Side-chain replacements in a minibinder against a DUF1257 protein

The target was a bacterial DUF1257 domain-containing protein.

Target sequence: MSHFSTLRTKITDAEILKTSLRDLGINVKTEADVRGYNGQRVRSDIVAVLEGEYDLGWSRNSDGSFDLIADLWGVAKKHNQTELINSINQKYAVNKTLAEVKQRGLQNANVKLVVQK

Starting binder sequence: MVFFSIEIPFKNEEEKKEIEEFIEWVYKNVTEDLYVERKENSITLKWPILESDSKYYLKFLIQ

Predicted starting complex, target first:
């Protein structure tokens, strides 16, 4: 019995995903196994190697998007999995947006985090 | 509340039009919580990001 879940994402750019994981200080492997419960492993295109015994993985679908593959209950033992996944998705969105700015020739853009009380 | 913010300058209507098309791309592909501030010589896009009790949020970097 597998404890792995598969969740669709809007991620389409492998290089930006890898950069985003590294920006968050997360070790990355490619074409590697995702660690799951009881020694179970699933092959993925991109793996976020987490502290603990569980990883996050992404595998590209035929339509070009990535599915997230993980034993999320296992990941939750050492991480807030929801906040971790949200942080990855947000960093990806930021990095993809910046790449789109550059692609469109809008490269004088100023980027910042703004605190509003 | 913390926002990710991109200020994009423009000097003519052609450049402004490109920014407007980029705004539509962001709505479609990034977030529906997009705030747009239009100024005389720039357009700024903002959207909220998680303010962090989470160790992962604080690694969002600005150039």
């Amino acid at each position: 019995m597998s404890h792995f879940s598969t969740l669709r994402t809007k991620i389409t750019d492998a290089e930006i995903l890898k950069t985003s994981l590294r920006d968050l200080g997360i070790n990355v492997k490619t074409e590697a196994d995702v660690r799951g419960y009881n020694g179970q492993r699933v092959r993925s295109d991109i793996v976020a190697v987490l502290e603990g015994e569980y990883d996050l993985g992404w595998s590209r679908n035929s339509d070009g998007s990535f599915d997230l593959i993980a034993d999320l209950w296992g990941v939750a033992k050492k991480h807030n999995q929801t906040e971790l996944i949200n942080s990855i998705n947000q960093k990806y969105a930021v990095n993809k947006t910046l790449a789109e700015v550059k692609q469109r020739g809008l490269q004088n853009a100023n980027v910042k985090l703004v605190v509003q009380k | 509340m913390v926002f990710f913010s991109i200020e994009i300058p423009f000097k003519n209507e052609e450049e402004k039009k490109e920014i407007e098309e980029f705004i539509e791309w962001v709505y479609k592909n990034v977030t529906e919580d997009l705030y747009v501030e239009r100024k005389e010589n720039s357009i700024t896009l903002k959207w909220p990001i998680l303010e962090s009790d989470s160790k992962y949020y604080l690694k969002f970097l600005i150039q």

All structures and outcomes described here were computed, and none was measured.

The first variant carried Trp47Asp in the binder's third strand, and predicted affinity fell sharply. Trp47 had rested against Val94 and Thr97 on a target helix, whereas with aspartate the binder could not be placed reliably. A short, charged side chain was probably a poor partner for this largely nonpolar patch. The starting design was kept.

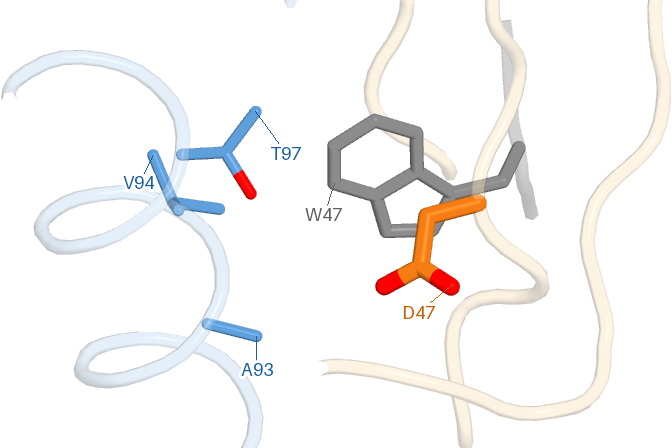
Trp47Asp beside target Ala93, Val94 and Thr97, with the old side chain in gray, the new one in orange and target residues in blue. These views use one predicted model apiece and draw its polar contacts as dashes; the discussion ignores those that don't recur across predictions.

Phe3Glu and Ile8Lys, made together in the first strand, were expected to reduce affinity and were dropped. Phe3 had paired its backbone with target Val114 and leaned on Gln116, but Glu3 only grazed that strand. Position 8 moved from target Leu106 to Asn108. The whole binder shifted, and its Met1 and Ser5 also lost their backbone hydrogen bonds to the target. Disrupted strand pairing was a likely cause, though neither replacement could be blamed alone.

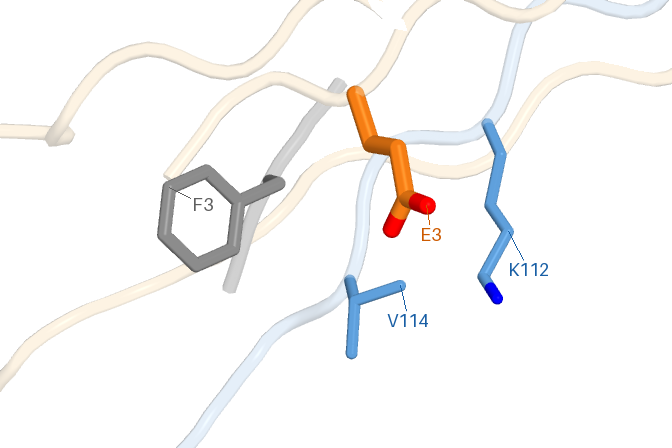
Phe3Glu near target Lys112 and Val114, with the old binder laid onto the new pose.

With Phe60Asn in the second helix, the binder was predicted to bind far better. The phenylalanine had lain against target Gln90, Lys91 and Val94. Asparagine instead formed hydrogen bonds with Lys91 and Asn95 and touched Leu98, a target residue that binder Ile6 now reached too. An amide can both donate and accept hydrogen bonds, which may have suited this partly polar surface better than a bulky ring. This variant became the best design so far.

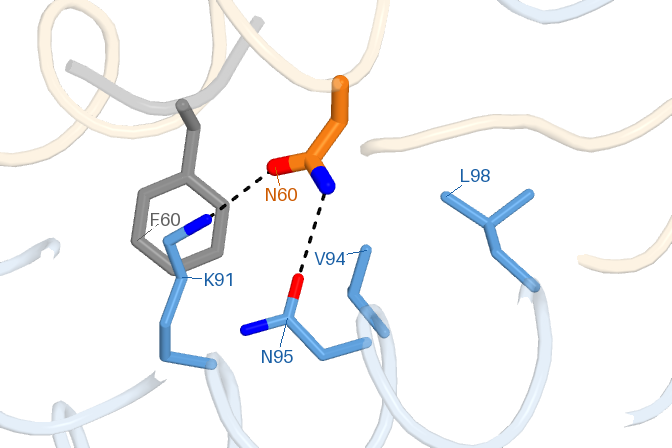
Phe60Asn among target Lys91, Val94, Asn95 and Leu98, with the old binder laid onto the new pose.

Ile8Phe, in the first strand, raised predicted affinity. Isoleucine had contacted target Leu106, while phenylalanine spanned Val101, Leu106 and Ala109, so the larger side chain seemed to fill this hydrophobic patch more completely. Binder Glu7 also gained a hydrogen bond to target Asn110, and binder Glu18 came against Leu106. The replacement was carried forward.

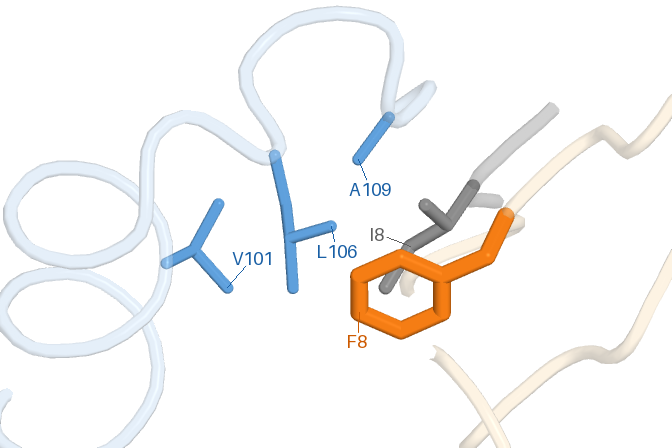
Ile8Phe with target Val101, Leu106 and Ala109.

The next variant combined Ser5Gly in the first strand with Trp47Leu in the third, and the pair was expected to enhance affinity. Glycine preserved the backbone hydrogen bond to target Lys112. Leucine gave up tryptophan's contact with target Ala93 but still covered Val94 and Thr97, and binder Leu50 gained a backbone hydrogen bond to target Gln90. Other contacts were lost, and the gain could not be assigned to either replacement. Set beside Trp47Asp, the result suggested that position 47 needed nonpolar character more than size. Both replacements joined the best design so far.

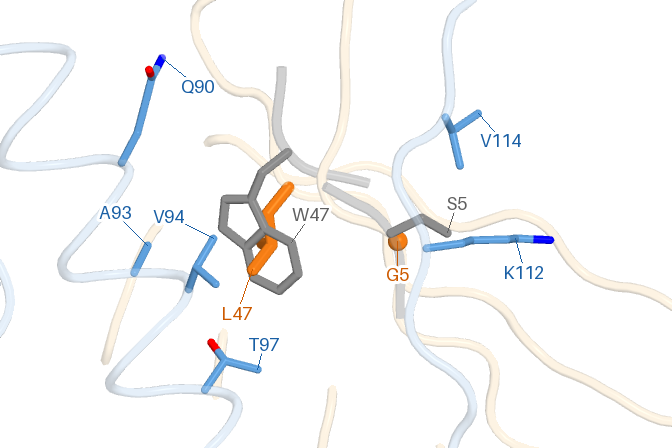
Trp47Leu and Ser5Gly with target Gln90, Ala93, Val94, Thr97, Lys112 and Val114.

Tyr27Glu in the first helix and Ser54Met in the second left predicted affinity about the same. Both original residues had been at the fringe of the interface. Glu27 made a backbone hydrogen bond to target Lys10 and Met54 settled against target Leu113, while binder Asn60 lost its hydrogen bond to target Asn95. The gains and the loss may have cancelled, and neither replacement was kept.

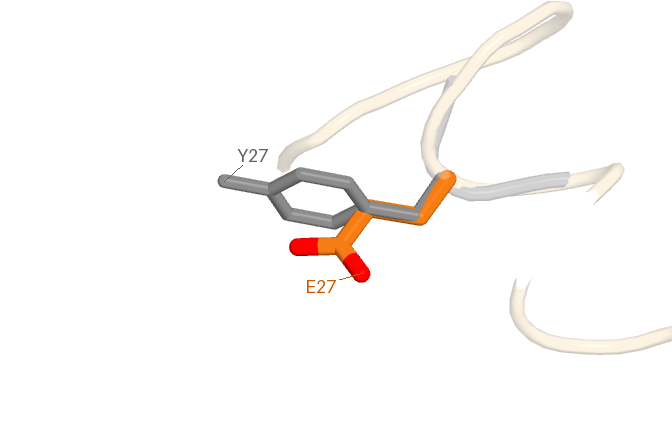
Tyr27Glu, with no target residue close enough to be drawn.

A variant with Ile6Tyr in the first strand and Tyr56Val in the second helix was predicted to bind about as well as the best design so far. Tyr6 retained isoleucine's contacts with target Leu98 and Val111, adding Thr97 and a hydrogen bond to the backbone of Val94. Val56 touched target Asp23, Leu24 and Lys91 but lacked Tyr56's backbone hydrogen bond to Lys91. Binder Phe4 and Asn60 both lost contact with Leu98, so the packing appeared to be redistributed without net benefit. The pair was set aside.

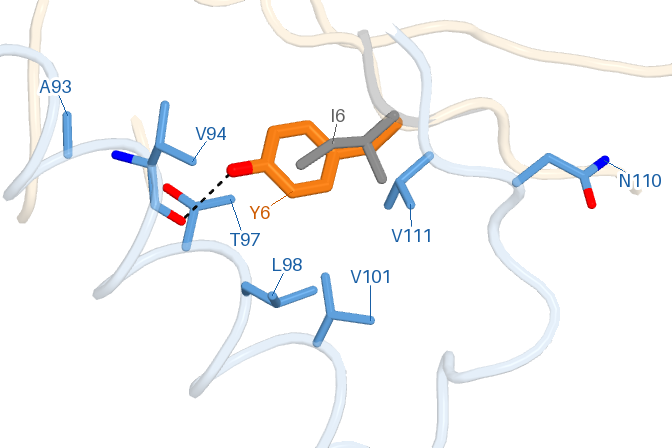
Ile6Tyr with target Ala93, Val94, Thr97, Leu98, Val101, Asn110 and Val111.

When Tyr56Leu and Tyr57Ile were made together in the second helix, predicted affinity fell. Leu56 touched target Asp23 and Leu24 without the former backbone hydrogen bond to Lys91. Tyr57 had lain against target Lys91 and Val94 and bonded to the Lys91 backbone, whereas Ile57 hardly reached Lys91. Binder Lys59 also lost its salt bridge to Asp23, and binder Asn60 its hydrogen bonds. One or both tyrosines probably helped seat this helix, and both were retained.

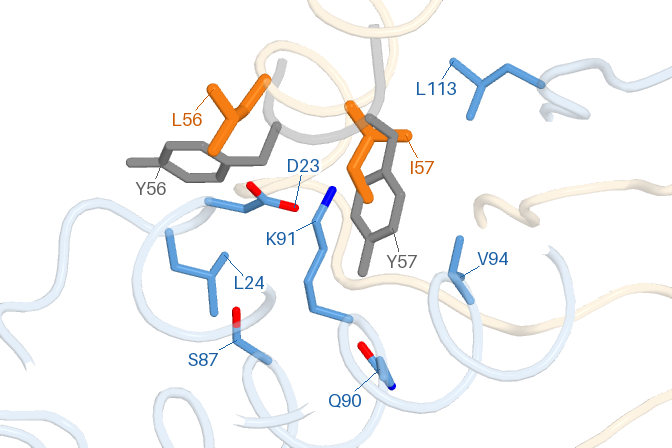
Tyr56Leu and Tyr57Ile with target residues including Asp23, Leu24, Lys91 and Val94.

Ile49Ala, in the loop after the third strand, was expected to reduce affinity greatly. Its direct contacts did little to explain this, since isoleucine had only brushed target Gln90, Val94 and Leu113, and alanine still brushed Gln90 and Leu113. However, binder Leu50 lost its hold on target Glu83 and Gln90, and binder Lys46 lost its hydrogen bond to target Gln116. Isoleucine may have supported the shape of the loop, and it stayed.

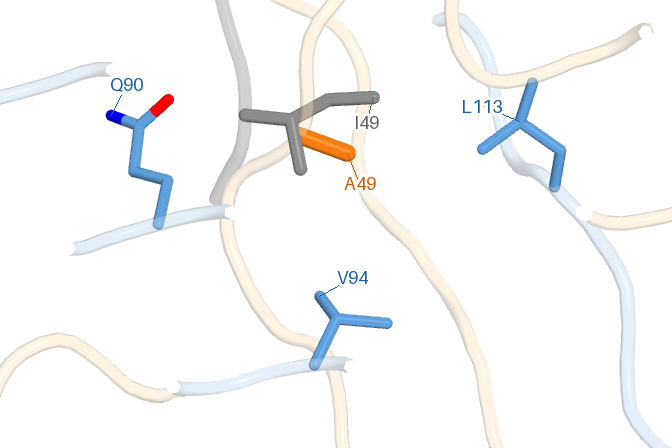
Ile49Ala with target Gln90, Val94 and Leu113.

Glu32Gln, in the loop after the first helix, made no clear difference to predicted affinity. Glutamate had formed a salt bridge with target Lys10, which the neutral glutamine scarcely touched. Charge pairs at a protein surface compete with water, so this one may have contributed little. The replacement was not adopted.

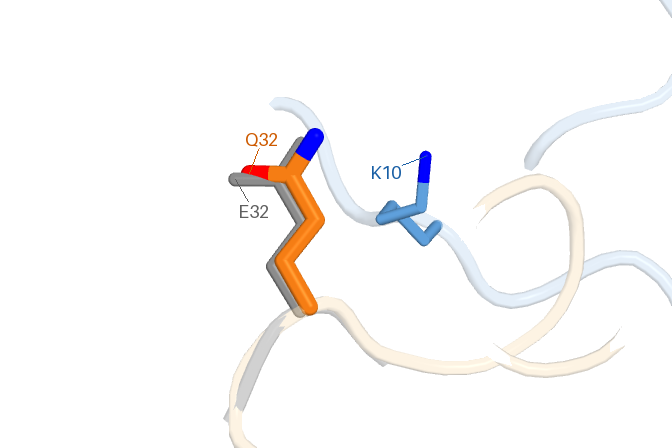
Glu32Gln beside target Lys10.

With Tyr57Ala in the second helix, the binder was predicted to bind worse. Alanine could reproduce neither the ring's packing against target Lys91 and Val94 nor the hydrogen bond to the Lys91 backbone. Binder Asp53 also lost its hydrogen bond to target Ser87. This single replacement indicated that Tyr57 mattered in its own right, which the earlier pair had left open. The tyrosine was kept.

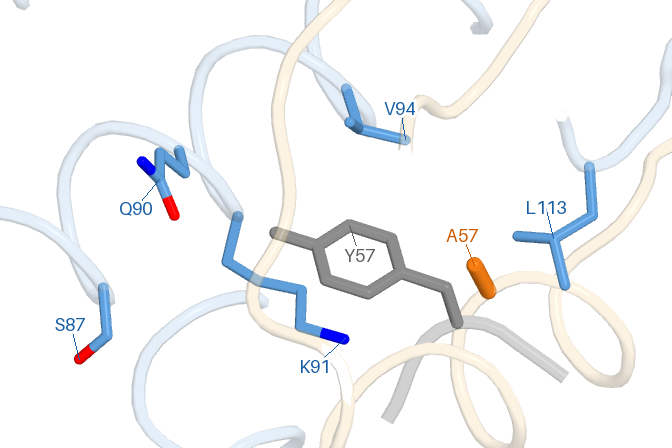
Tyr57Ala with target Ser87, Gln90, Lys91, Val94 and Leu113.

The loop replacement Ile49Thr lowered predicted affinity and was discarded. Like alanine, threonine lost the faint contact with target Val94, and binder Leu50 again let go of target Glu83 and Gln90. Threonine branches close to the backbone as isoleucine does, but is smaller and polar. Branching may have limited the damage compared with alanine without being enough to support the loop.

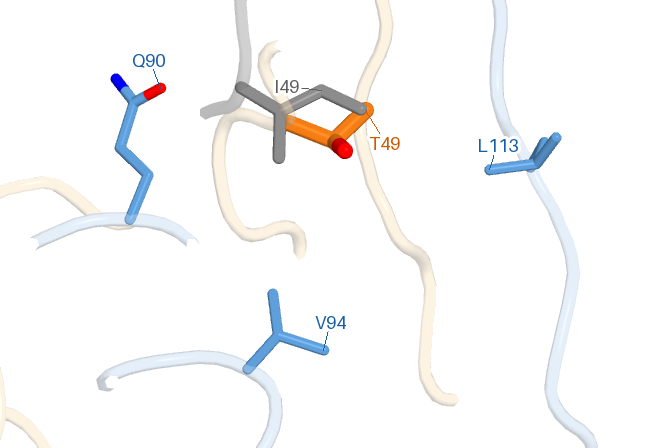
Ile49Thr with target Gln90, Val94 and Leu113.

Phe3Ala and Glu7Ser, both in the first strand, left predicted affinity essentially unchanged. Their backbone hydrogen bonds, to target Val114 and Asn110 respectively, survived. The ring's contact with target Gln116 disappeared, but binder Met1 now lay against that residue. These positions appeared to work mainly through the backbone, leaving some freedom in the side chains. The pair was not carried forward.

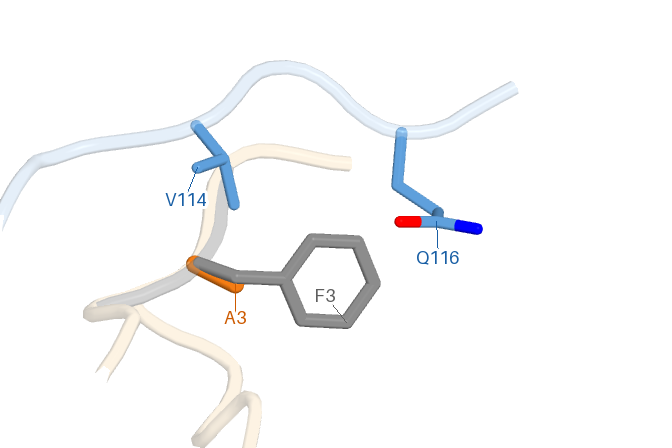
Phe3Ala beside target Val114 and Gln116.

The loop variant Ile49Val was predicted to bind about as well as the best design so far. Valine kept isoleucine's light contacts with target Gln90, Val94 and Leu113, and binder Leu50 held on to its partners. Because valine has nearly the shape of threonine, with a methyl in place of the hydroxyl, the series pointed to a need for a branched, nonpolar side chain. Ile49 remained.

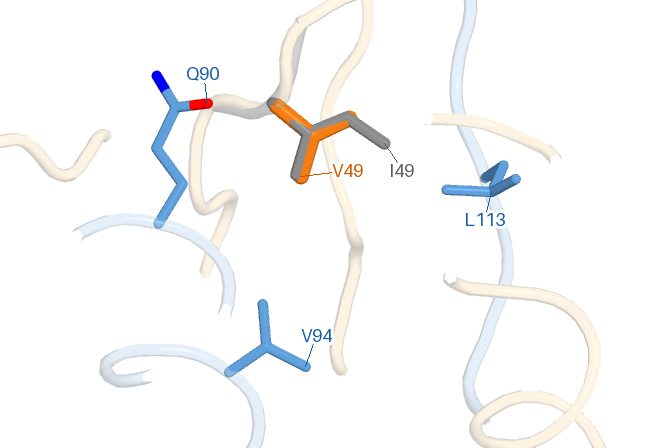
Ile49Val with target Gln90, Val94 and Leu113.

After Leu50Phe, in the same loop, predicted affinity held steady. Phenylalanine kept leucine's contact with target Glu83 and its backbone hydrogen bond to Gln90, and also spread over Asn86, Ser87 and Gln90. These target residues are all polar, so covering them with a hydrophobic ring probably offered little. Leucine was retained.

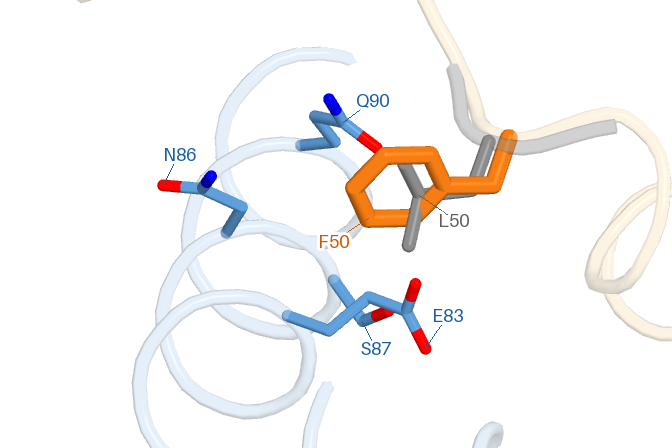
Leu50Phe with target Glu83, Asn86, Ser87 and Gln90.

Ser54Tyr, in the second helix, was expected neither to enhance nor to reduce affinity. Despite its size, tyrosine only skimmed target Leu113, as serine had, and binder Asn60 lost its hydrogen bond to target Asn95. Together with the earlier methionine variant, this suggested that position 54 tolerated bulk without profiting from it. Serine stayed.

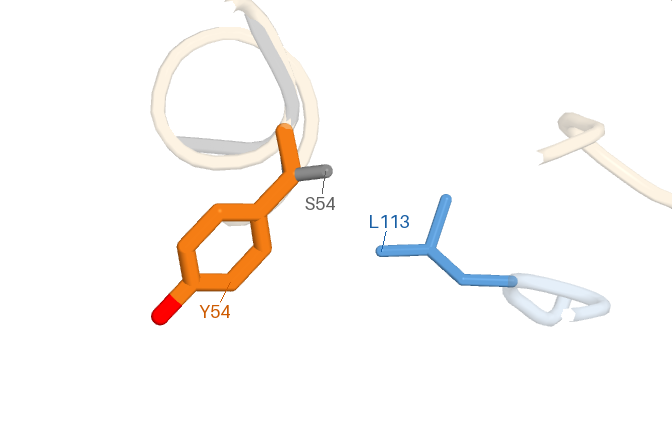
Ser54Tyr beside target Leu113.

With Trp25Asp in the first helix, predicted affinity was about the same. Tryptophan had rested on target Glu100 and Arg104, and aspartate instead formed a salt bridge with Arg104. That charge pair may have made up for the lost packing, an exchange that the uncharged patch facing position 47 had not offered. The replacement was not taken up.

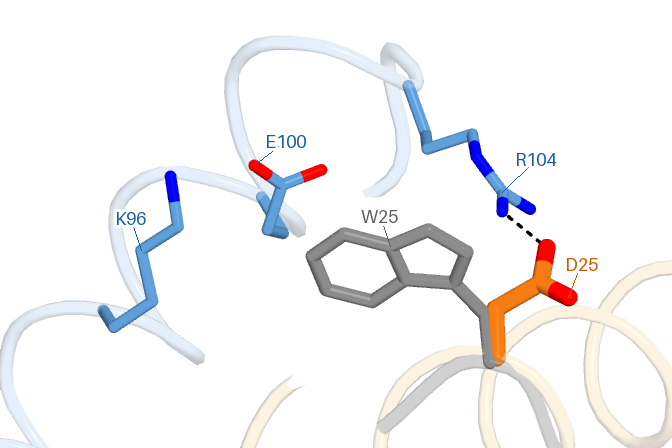
Trp25Asp with target Lys96, Glu100 and Arg104.

The best design overall carried Ser5Gly, Ile8Phe, Trp47Leu and Phe60Asn. It was predicted to bind far better than the starting design, and its interface was modelled with confidence.

Final binder sequence: MVFFGIEFPFKNEEEKKEIEEFIEWVYKNVTEDLYVERKENSITLKLPILESDSKYYLKNLIQ

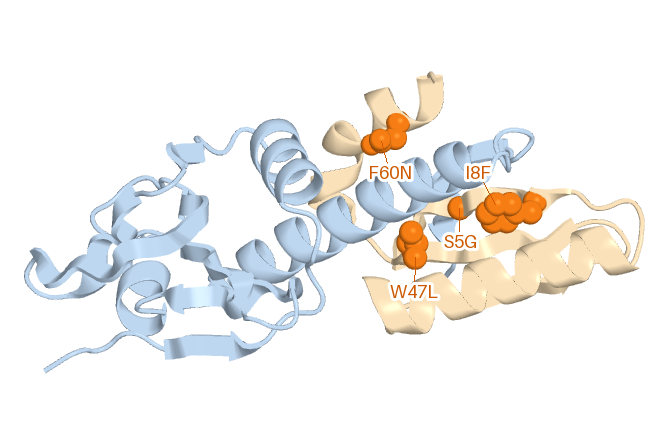
The whole final complex, with the target in pale blue, the binder in pale orange and the side chains that differ from the start as orange spheres.

The predictions favored a binder whose first strand paired with target Asn110 to Gln116 through the backbone of positions 1, 3, 5 and 7, where small side chains were accepted at 3, 5 and 7. Beside this pairing, hydrophobic binder residues Phe4, Ile6, Phe8, Phe22 and Leu47 covered target Val94, Thr97, Leu98, Val101, Leu106 and Val111. Phenylalanine outperformed isoleucine at position 8, and leucine sufficed at 47, while Phe4 and Phe22 were never varied. Around target Lys91 and Asn95, the preference was for side chains that could both pack and form hydrogen bonds, namely tyrosine at binder position 57 and asparagine at 60. Position 49 called for isoleucine or valine despite its slight contact with the target.

The predictions argued against aspartate at 47, alanine or threonine at 49, removal of the ring at 57, and the combination of charged residues at 3 and 8. Added bulk at 50 or 54 brought no predicted gain, and neither did trading packing for a salt bridge at 25.